The target is a DUF2141 domain-containing protein from Gammaproteobacteria.

Target sequence: MLVKAKEVTIEVLNIDVVRQGNIIVMIFAKEGFPKQHQQALMSQTQLVTDKTQLFTFNIKEKEFAIKVLHDENQDGKVTKNWTGIYPKEGLGFSNKQKVGFTGPPVYKKSKMSLHQAPSNISISIIYP

Starting binder sequence: NDEGKTKEELDLEEYNEFKYEIYMTKKALRLAQRMLKKMLKQKNGDKARIAELIRFIAFLKRMLKETKQEFAAFLLAIQQ

The predicted pose of the binder on its target:
């Protein structure tokens, strides 16, 4: 049986270079999304160098969701701000989802179909 | 929990989520602005915390604006 994968380039936008650290792009199925980073199907890390950075994945899953994290202290974890309500680090999600008062994005709203997804997906980081 | 739900039920849930997000964002913004006003009156000057709070207020203003725009687009989409 031939396994077919699609090359998908994720354009991470609005990176705050002054904060330094790493950009982590994670591809999830439903399991573990969005908090269980160790359950991501694929993950790539790049040192912050530019306001826009490209990440290329070969994705074979029919459905997936994308999480982007600006990991300023390079520990791979999300730190909340002083209020305890919002992440301190920058985050981005597929389908323009974001953390809200109802909680982090759910997989259903973040999921993309591989067949329908464009080859280039842009995700902007949102900093609280 | 979206299994078996009609489009109308899903739209109502999303409508209520938007309303809640806008309400809570306004509440958080007001609280943060009051905190900033109080901190600026203190002569001891925690400049790092003040700068962080100013950035957080700017974030809340952007979030409110964007959420209101998304809500307007959502309302237009479900009215057909």
């Amino acid at each position: 049986m031939l396994v077919k994968a699609k090359e998908v380039t994720i354009e991470v936008l609005n990176i705050d270079v002054v904060r330094q650290g790493n950009i982590i792009v994670m591809i999830f199925a439903k399991e573990g999304f969005p908090k269980q980073h160790q359950q991501a199907l694929m993950s790539q890390t790049q040192l912050v160098t530019d306001k826009t950075q490209l990440f290329t994945f070969n994705i074979k899953e029919k459905e997936f969701a994308i999480k982007v994290l600006h990991d300023e202290n390079q520990d791979g974890k999300v730190t909340k701000n002083w209020t305890g309500i919002y992440p301190k680090e920058g985050l981005g999600f597929s389908n323009k989802q974001k953390v809200g008062f109802t909680g982090p994005p759910v997989y259903k709203k973040s999921k993309m179909s591989l067949h329908q997804a464009p080859s280039n997906i842009s995700i902007s980081i949102i900093y609280p | 929990n979206d299994e078996g739900k009609t489009k109308e039920e899903l739209d109502l849930e999303e409508y209520n989520e938007f309303k809640y997000e806008i309400y809570m964002t306004k509440k958080a913004l007001r609280l943060a602005q009051r905190m900033l006003k109080k901190m600026l009156k203190q002569k001891n000057g925690d400049k790092a915390r003040i700068a962080e709070l100013i950035r957080f207020i700017a974030f809340l203003k952007r979030m409110l604006k964007e959420t209101k725009q998304e809500f307007a687009a959502f309302l237009l989409a479900i009215q057909q």

All structures and outcomes described here were computed, by predicting each complex and evaluating its interface, and none was measured.

## Variant 1: F56Y

The edit F56Y decreased predicted affinity relative to the starting design, which remained the reference, the best design so far. In the binder's second helix, Phe56 had rested against target Thr83 and Tyr86. With tyrosine, the complex could not be modelled reliably. The added hydroxyl may have been costly to bury without a hydrogen-bonding partner.

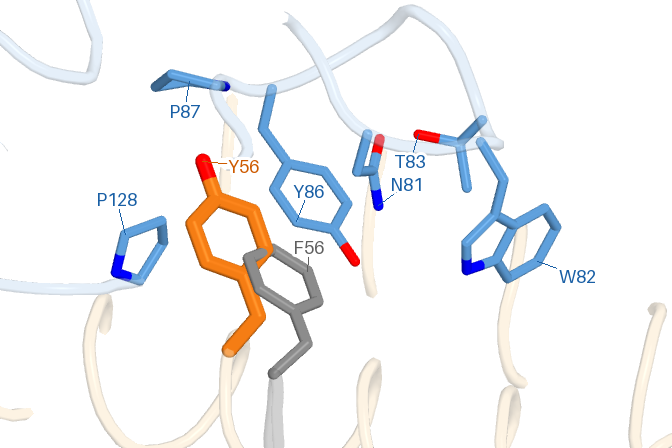
F56Y, with the old side chain in gray, the new one in orange and target residues, including Trp82, Thr83 and Tyr86, in blue. Each close-up shows one of several predicted models, with close polar atoms joined by dashes; the description keeps to bonds found in a majority of the models.

## Variant 2: E66K and E70K

Together, E66K and E70K reduced predicted binding. Both glutamates lay in the binder's second helix and had formed salt bridges with target Lys98. The variant had no dependable pose, but lysines here would be expected to replace attraction with repulsion. The share of each edit could not be separated.

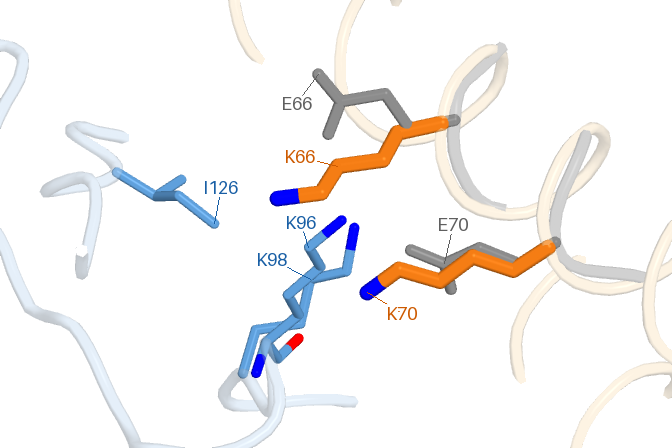
E66K and E70K, overlaid on the reference pose, with target Lys96, Lys98 and Ile126.

## Variant 3: M63V

M63V brought a predicted loss. Binder Met63, in the second helix, had contacted the rings of target Tyr86 and Phe101. Valine is shorter, branches at its β-carbon and favors helices less. Any of these properties could have mattered, but the variant's placement was too uncertain to tell.

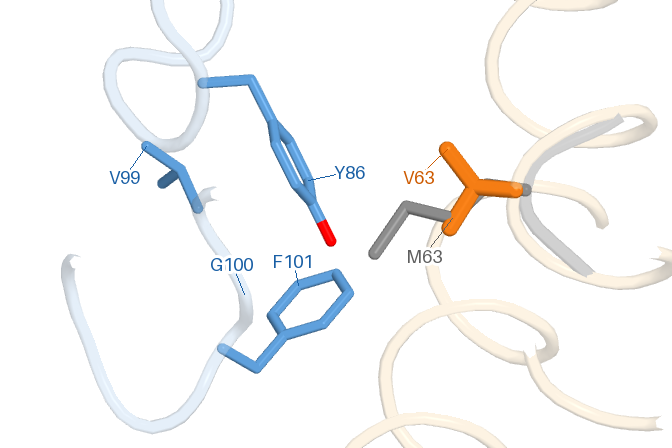
M63V, overlaid on the reference pose, with target residues including Tyr86 and Phe101.

## Variant 4: M24D and M35G

Predicted affinity decreased with M24D and M35G. From the binder's first helix, Met24 had lain against target Phe101 and Met35 against target Trp82. No reliable complex emerged for the variant. Aspartate would put a charge beside a nonpolar ring, while glycine would remove a side chain and loosen the helix, so either edit could have been responsible.

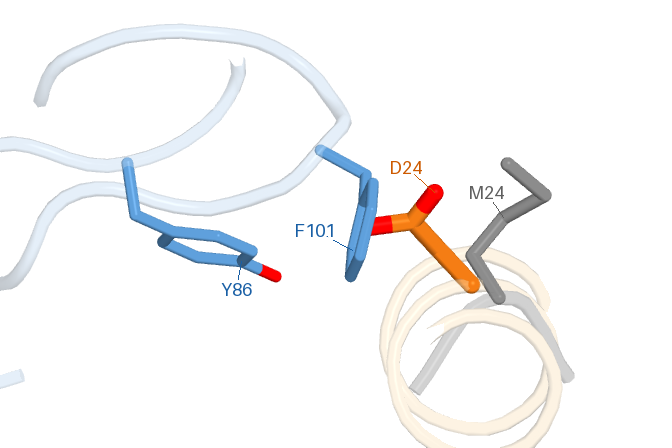
M24D, overlaid on the reference pose, with target Tyr86 and Phe101.

## Variant 5: L60R

With L60R, predicted binding was reduced. Leu60, in the binder's second helix, had made no consistent target contact, and the variant could not be placed with confidence, so the contacts offered no explanation. Because the position lies between binder Phe56 and Met63 on one helical face, a long, charged side chain may have disturbed a hydrophobic patch.

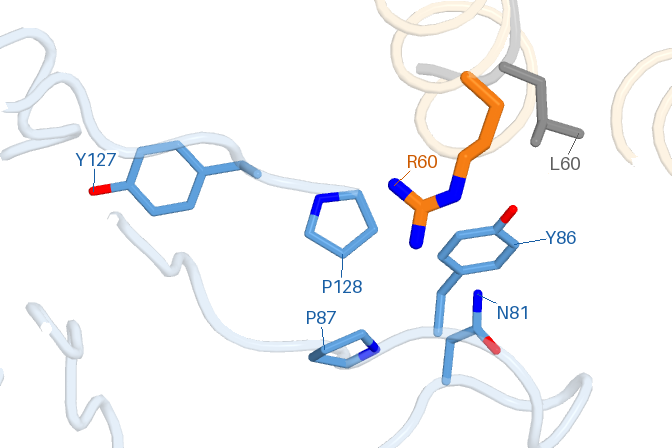
L60R, overlaid on the reference pose, with target residues including Tyr86, Tyr127 and Pro128.

## Variant 6: E21S

E21S gave a predicted loss. Glu21, in the binder's first helix, had lain along target Gly100, Phe101 and Thr102, hydrogen bonding to the backbone of the latter two and to the Thr102 side chain. The variant's binding mode was unresolved, but serine was probably too short to reach the same partners.

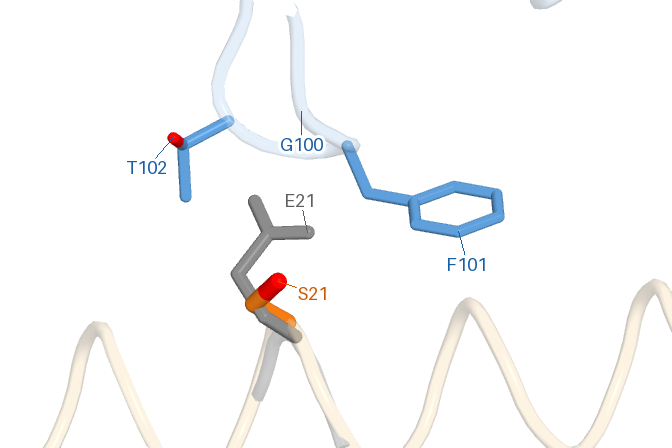
E21S, overlaid on the reference pose, with target Gly100, Phe101 and Thr102.

## Variant 7: M63I

M63I decreased predicted affinity, leaving the starting design as the reference. There was no trustworthy pose to show whether isoleucine kept the contacts of binder Met63 with target Tyr86 and Phe101. Isoleucine is hydrophobic and close to methionine in volume, so this result and that of M63V suggested a preference for a flexible, unbranched side chain.

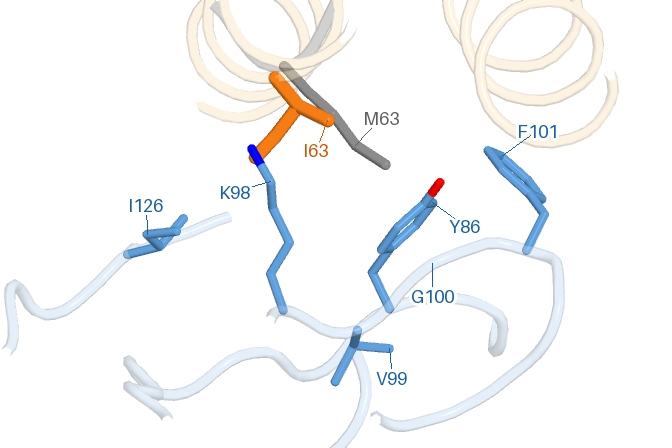
M63I, overlaid on the reference pose, with target residues including Tyr86, Lys98 and Phe101.

## Variant 8: L60I

L60I produced a large predicted gain, and the variant became the reference. Whereas binder Leu60 had lacked a regular partner on the target, Ile60 packed against target Phe101. The two residues are isomers, so the benefit probably came from shape: moving the branch toward the backbone may have fitted the side chain to the ring.

Other contacts shifted too. Binder Met39 reached target Trp82, and binder Met63 exchanged target Tyr86 for Lys98. Binder Glu21 lost its packing against target Phe101 and its hydrogen bond to the Thr102 backbone. The gain may therefore have reflected a wider resettling of the interface.

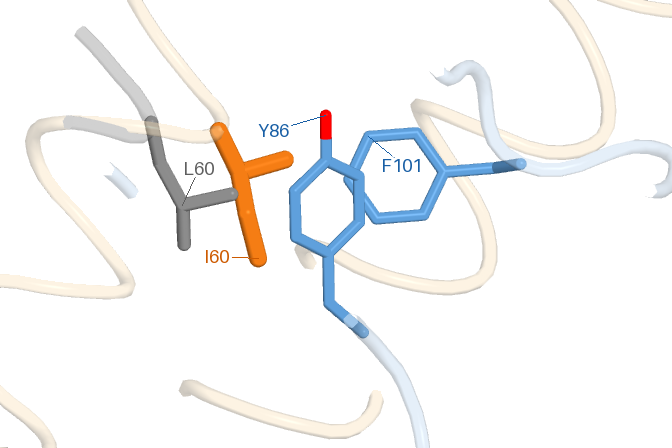
L60I, with target Tyr86 and Phe101.

## Variant 9: R49V and F59L

Predicted binding was greatly reduced by R49V and F59L, both in the second helix. Binder Arg49 had leaned on target Trp82, whereas Val49 had no lasting target contact. Binder Phe59 had spanned target Tyr86, Ile126, Tyr127 and Pro128, of which Leu59 kept only Tyr86 and Pro128.

Among other shifts, target Trp82 lost its contacts with binder Met39 and Glu52, although it gained one with Phe56. The smaller side chains probably covered the target less well, but neither edit was tested alone.

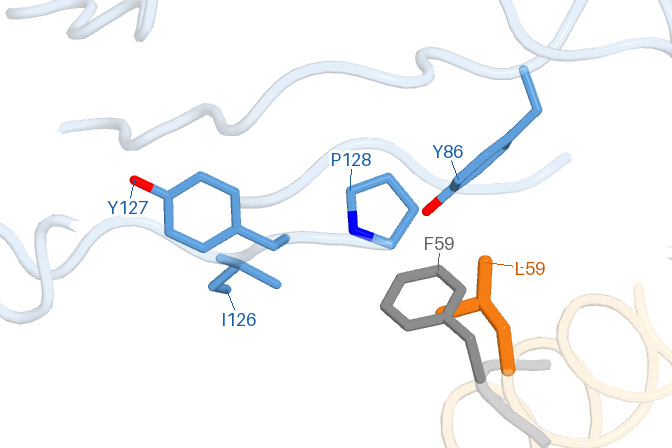
F59L, with target Tyr86, Ile126, Tyr127 and Pro128.

## Variant 10: T25V and F56Y

Combining T25V with F56Y caused a large predicted loss. In the reference, Thr25 of the binder's first helix touched target Phe101, and binder Phe56 lay against target Ile85 and Tyr86. The variant yielded no credible arrangement of the two proteins. F56Y had been unfavorable alone and was a plausible contributor, but removing the threonine hydroxyl may also have mattered.

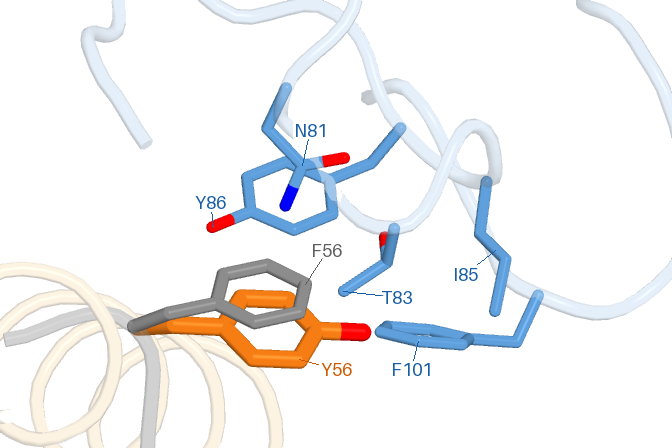
F56Y, with target residues including Ile85, Tyr86 and Phe101.

## Variant 11: R49L

R49L left predicted binding essentially unchanged and was not carried forward. Like the arginine before it, binder Leu49 packed against target Trp82, suggesting that this contact depended on an aliphatic chain more than on charge. Elsewhere, gains and losses may have balanced. Binder Met39 and Glu52 lost their contacts with target Trp82, while binder Glu21 regained its bond to the target Thr102 backbone and binder Met63 met target Phe101.

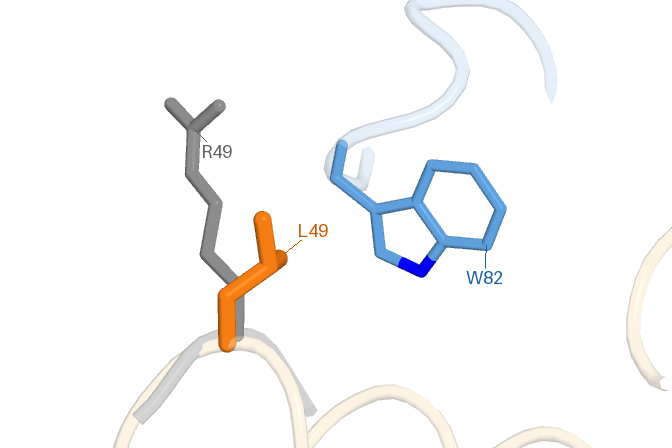
R49L, with target Trp82.

## Variant 12: A32V

Predicted affinity increased with A32V, which joined L60I in the reference. Ala32, in the binder's first helix, had not consistently reached the target, but Val32 made contact with target Thr83. Its extra methyl groups probably filled a small gap, enough to outweigh the loss of the hydrogen bond between binder Glu52 and target Trp82.

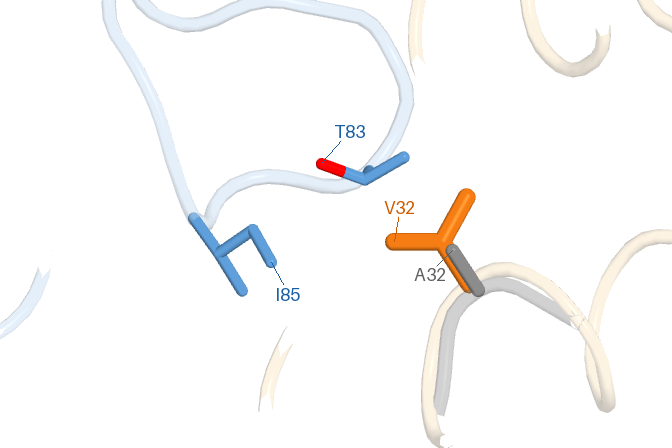
A32V, with target Thr83 and Ile85.

## Variant 13: E17K and Y20A

The first-helix edits E17K and Y20A improved predicted binding, and both entered the reference. Binder Glu17 had formed a salt bridge with target Lys109, whereas Lys17 found no regular partner. Binder Tyr20 had rested on target Thr102, which Ala20 only grazed.

These lost contacts did not explain the improvement. However, binder Glu14, about a helical turn from position 17, took over the salt bridge to target Lys109, perhaps with better geometry. Neither edit could be credited individually.

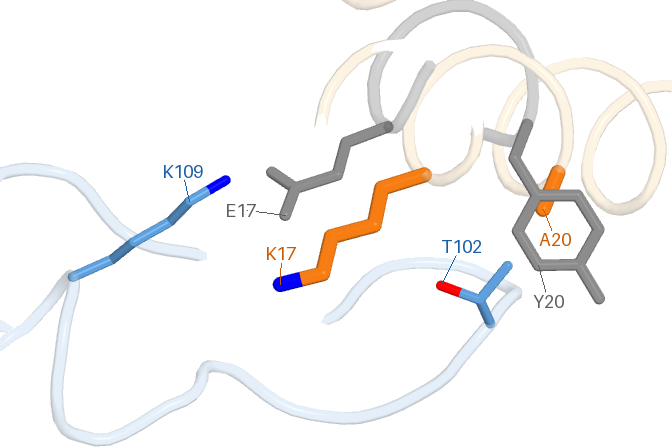
Y20A and E17K, with target Thr102 and Lys109.

## Variant 14: F59V

F59V resulted in a predicted loss. The ring of binder Phe59 had covered target Tyr86, Ile126, Tyr127 and Pro128, but Val59 merely brushed Ile126 and Tyr127. Binder Met63 picked up target Tyr86, and the salt bridge from binder Glu70 to target Lys98 disappeared. As with leucine in variant 9, a smaller aliphatic side chain seemed unable to span this broad patch.

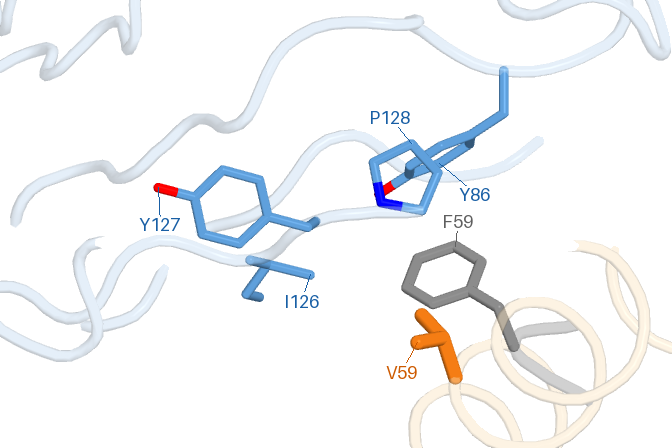
F59V, with target Tyr86, Ile126, Tyr127 and Pro128.

## Variant 15: E66D

After E66D, predicted affinity was about the same, and the reference was retained. Binder Asp66 preserved the salt bridge that Glu66 had made with target Lys98. The flexible lysine could presumably accommodate a shorter partner, so charge appeared to matter more than length here.

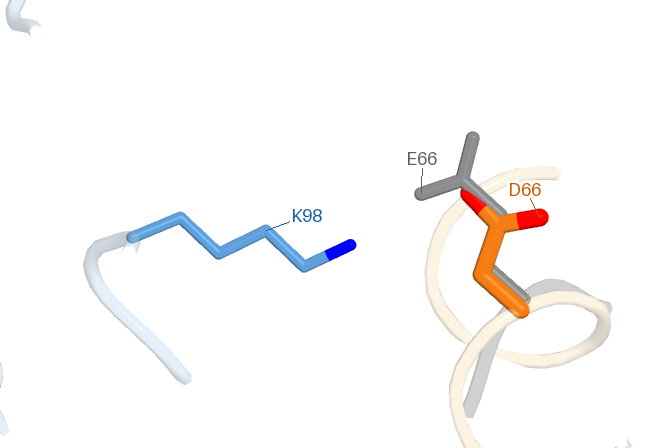
E66D, with target Lys98.

## Variant 16: E21S

Made in the current reference, E21S sharply decreased predicted affinity. Binder Glu21 had packed against target Gly100 and Thr102, with hydrogen bonds to the Phe101 and Thr102 backbone and the Thr102 side chain. Ser21 kept only a glancing contact with Thr102, and binder Met63 moved from target Lys98 to Tyr86. A carboxylate can accept hydrogen bonds from several donors in a loop at once, which probably explained why the short serine fared poorly in both backgrounds.

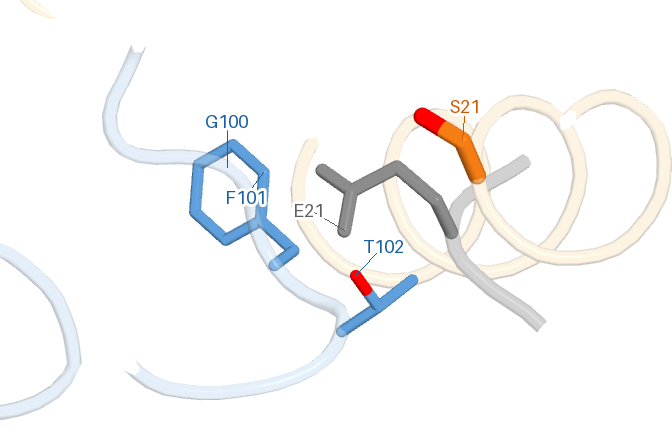
E21S, with target Gly100, Phe101 and Thr102.

## Variant 17: D2W

D2W made no appreciable difference to predicted binding and was not kept. Asp2, in the binder's N-terminal loop, had formed a salt bridge with target Lys108, whereas Trp2 made no persistent target contact. An ion pair on a potentially mobile terminus may contribute little, since water competes for both charges.

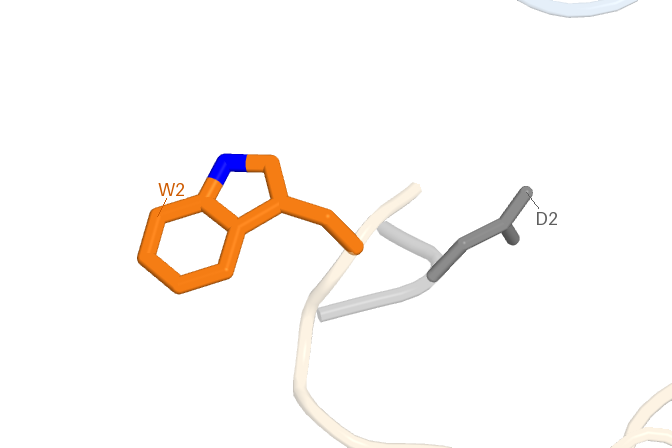
D2W, with the reference binder overlaid on the variant's pose and no target residue near enough to be drawn.

## Variant 18: I60F

I60F led to a large predicted loss, so the reference stood. Binder Ile60 had contacted target Phe101, and Phe60 reached Ile85 and Tyr86 as well. However, neighboring binder Phe56 left target Thr83 and Ile85 and met Asn81. Binder Met63 also lost target Lys98, and binder Lys17 came near the like charge of target Lys109. The bulky ring appeared to have gained its contacts at the expense of the surrounding fit.

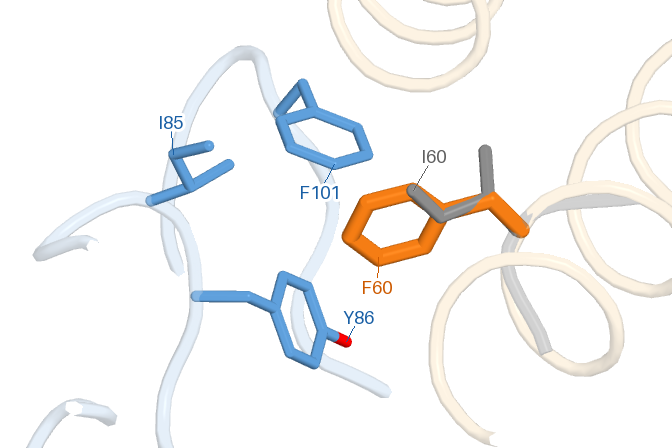
I60F, with target Ile85, Tyr86 and Phe101.

## The final design

The best design was variant 13, which carried E17K, Y20A, A32V and L60I and showed a large predicted gain over the start.

Final binder sequence: NDEGKTKEELDLEEYNKFKAEIYMTKKALRLVQRMLKKMLKQKNGDKARIAELIRFIAFIKRMLKETKQEFAAFLLAIQQ

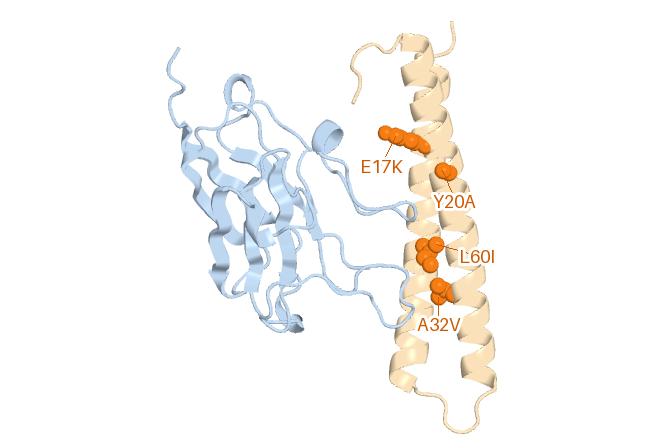
The final complex, with the target in pale blue, the binder in pale orange and side chains that differ from the start as orange spheres.

## What the target wants from a binder

The predictions favored two helices presenting a closely fitted hydrophobic face to the target's loops, especially Trp82, Ile85, Tyr86 and Phe101. On the binder, they preferred isoleucine at position 60, against target Phe101, and phenylalanine at both 56 and 59, beside target Tyr86. Methionine was preferred at binder position 63, and valine over alanine at 32, although the valine's contact with target Thr83 was not evident in the final model. Binder position 49 accepted arginine or leucine against target Trp82.

Among polar contacts, the predictions most clearly favored binder Glu21, hydrogen bonded to the target loop at Phe101 and Thr102. They also favored acidic residues at binder positions 66 and 70, taken as a pair, facing target Lys98, with either acid serving at 66. Binder Lys17 and Ala20 were favorable together, with Glu14 pairing with target Lys109, while the salt bridge from binder Asp2 appeared dispensable.

On the binder, the predictions disfavored arginine or phenylalanine at 60, tyrosine at 56, a small aliphatic residue at 59, β-branching at 63 and serine at 21. They also argued against reversing both charges at 66 and 70, and against replacing Met24 and Met35 together with aspartate and glycine.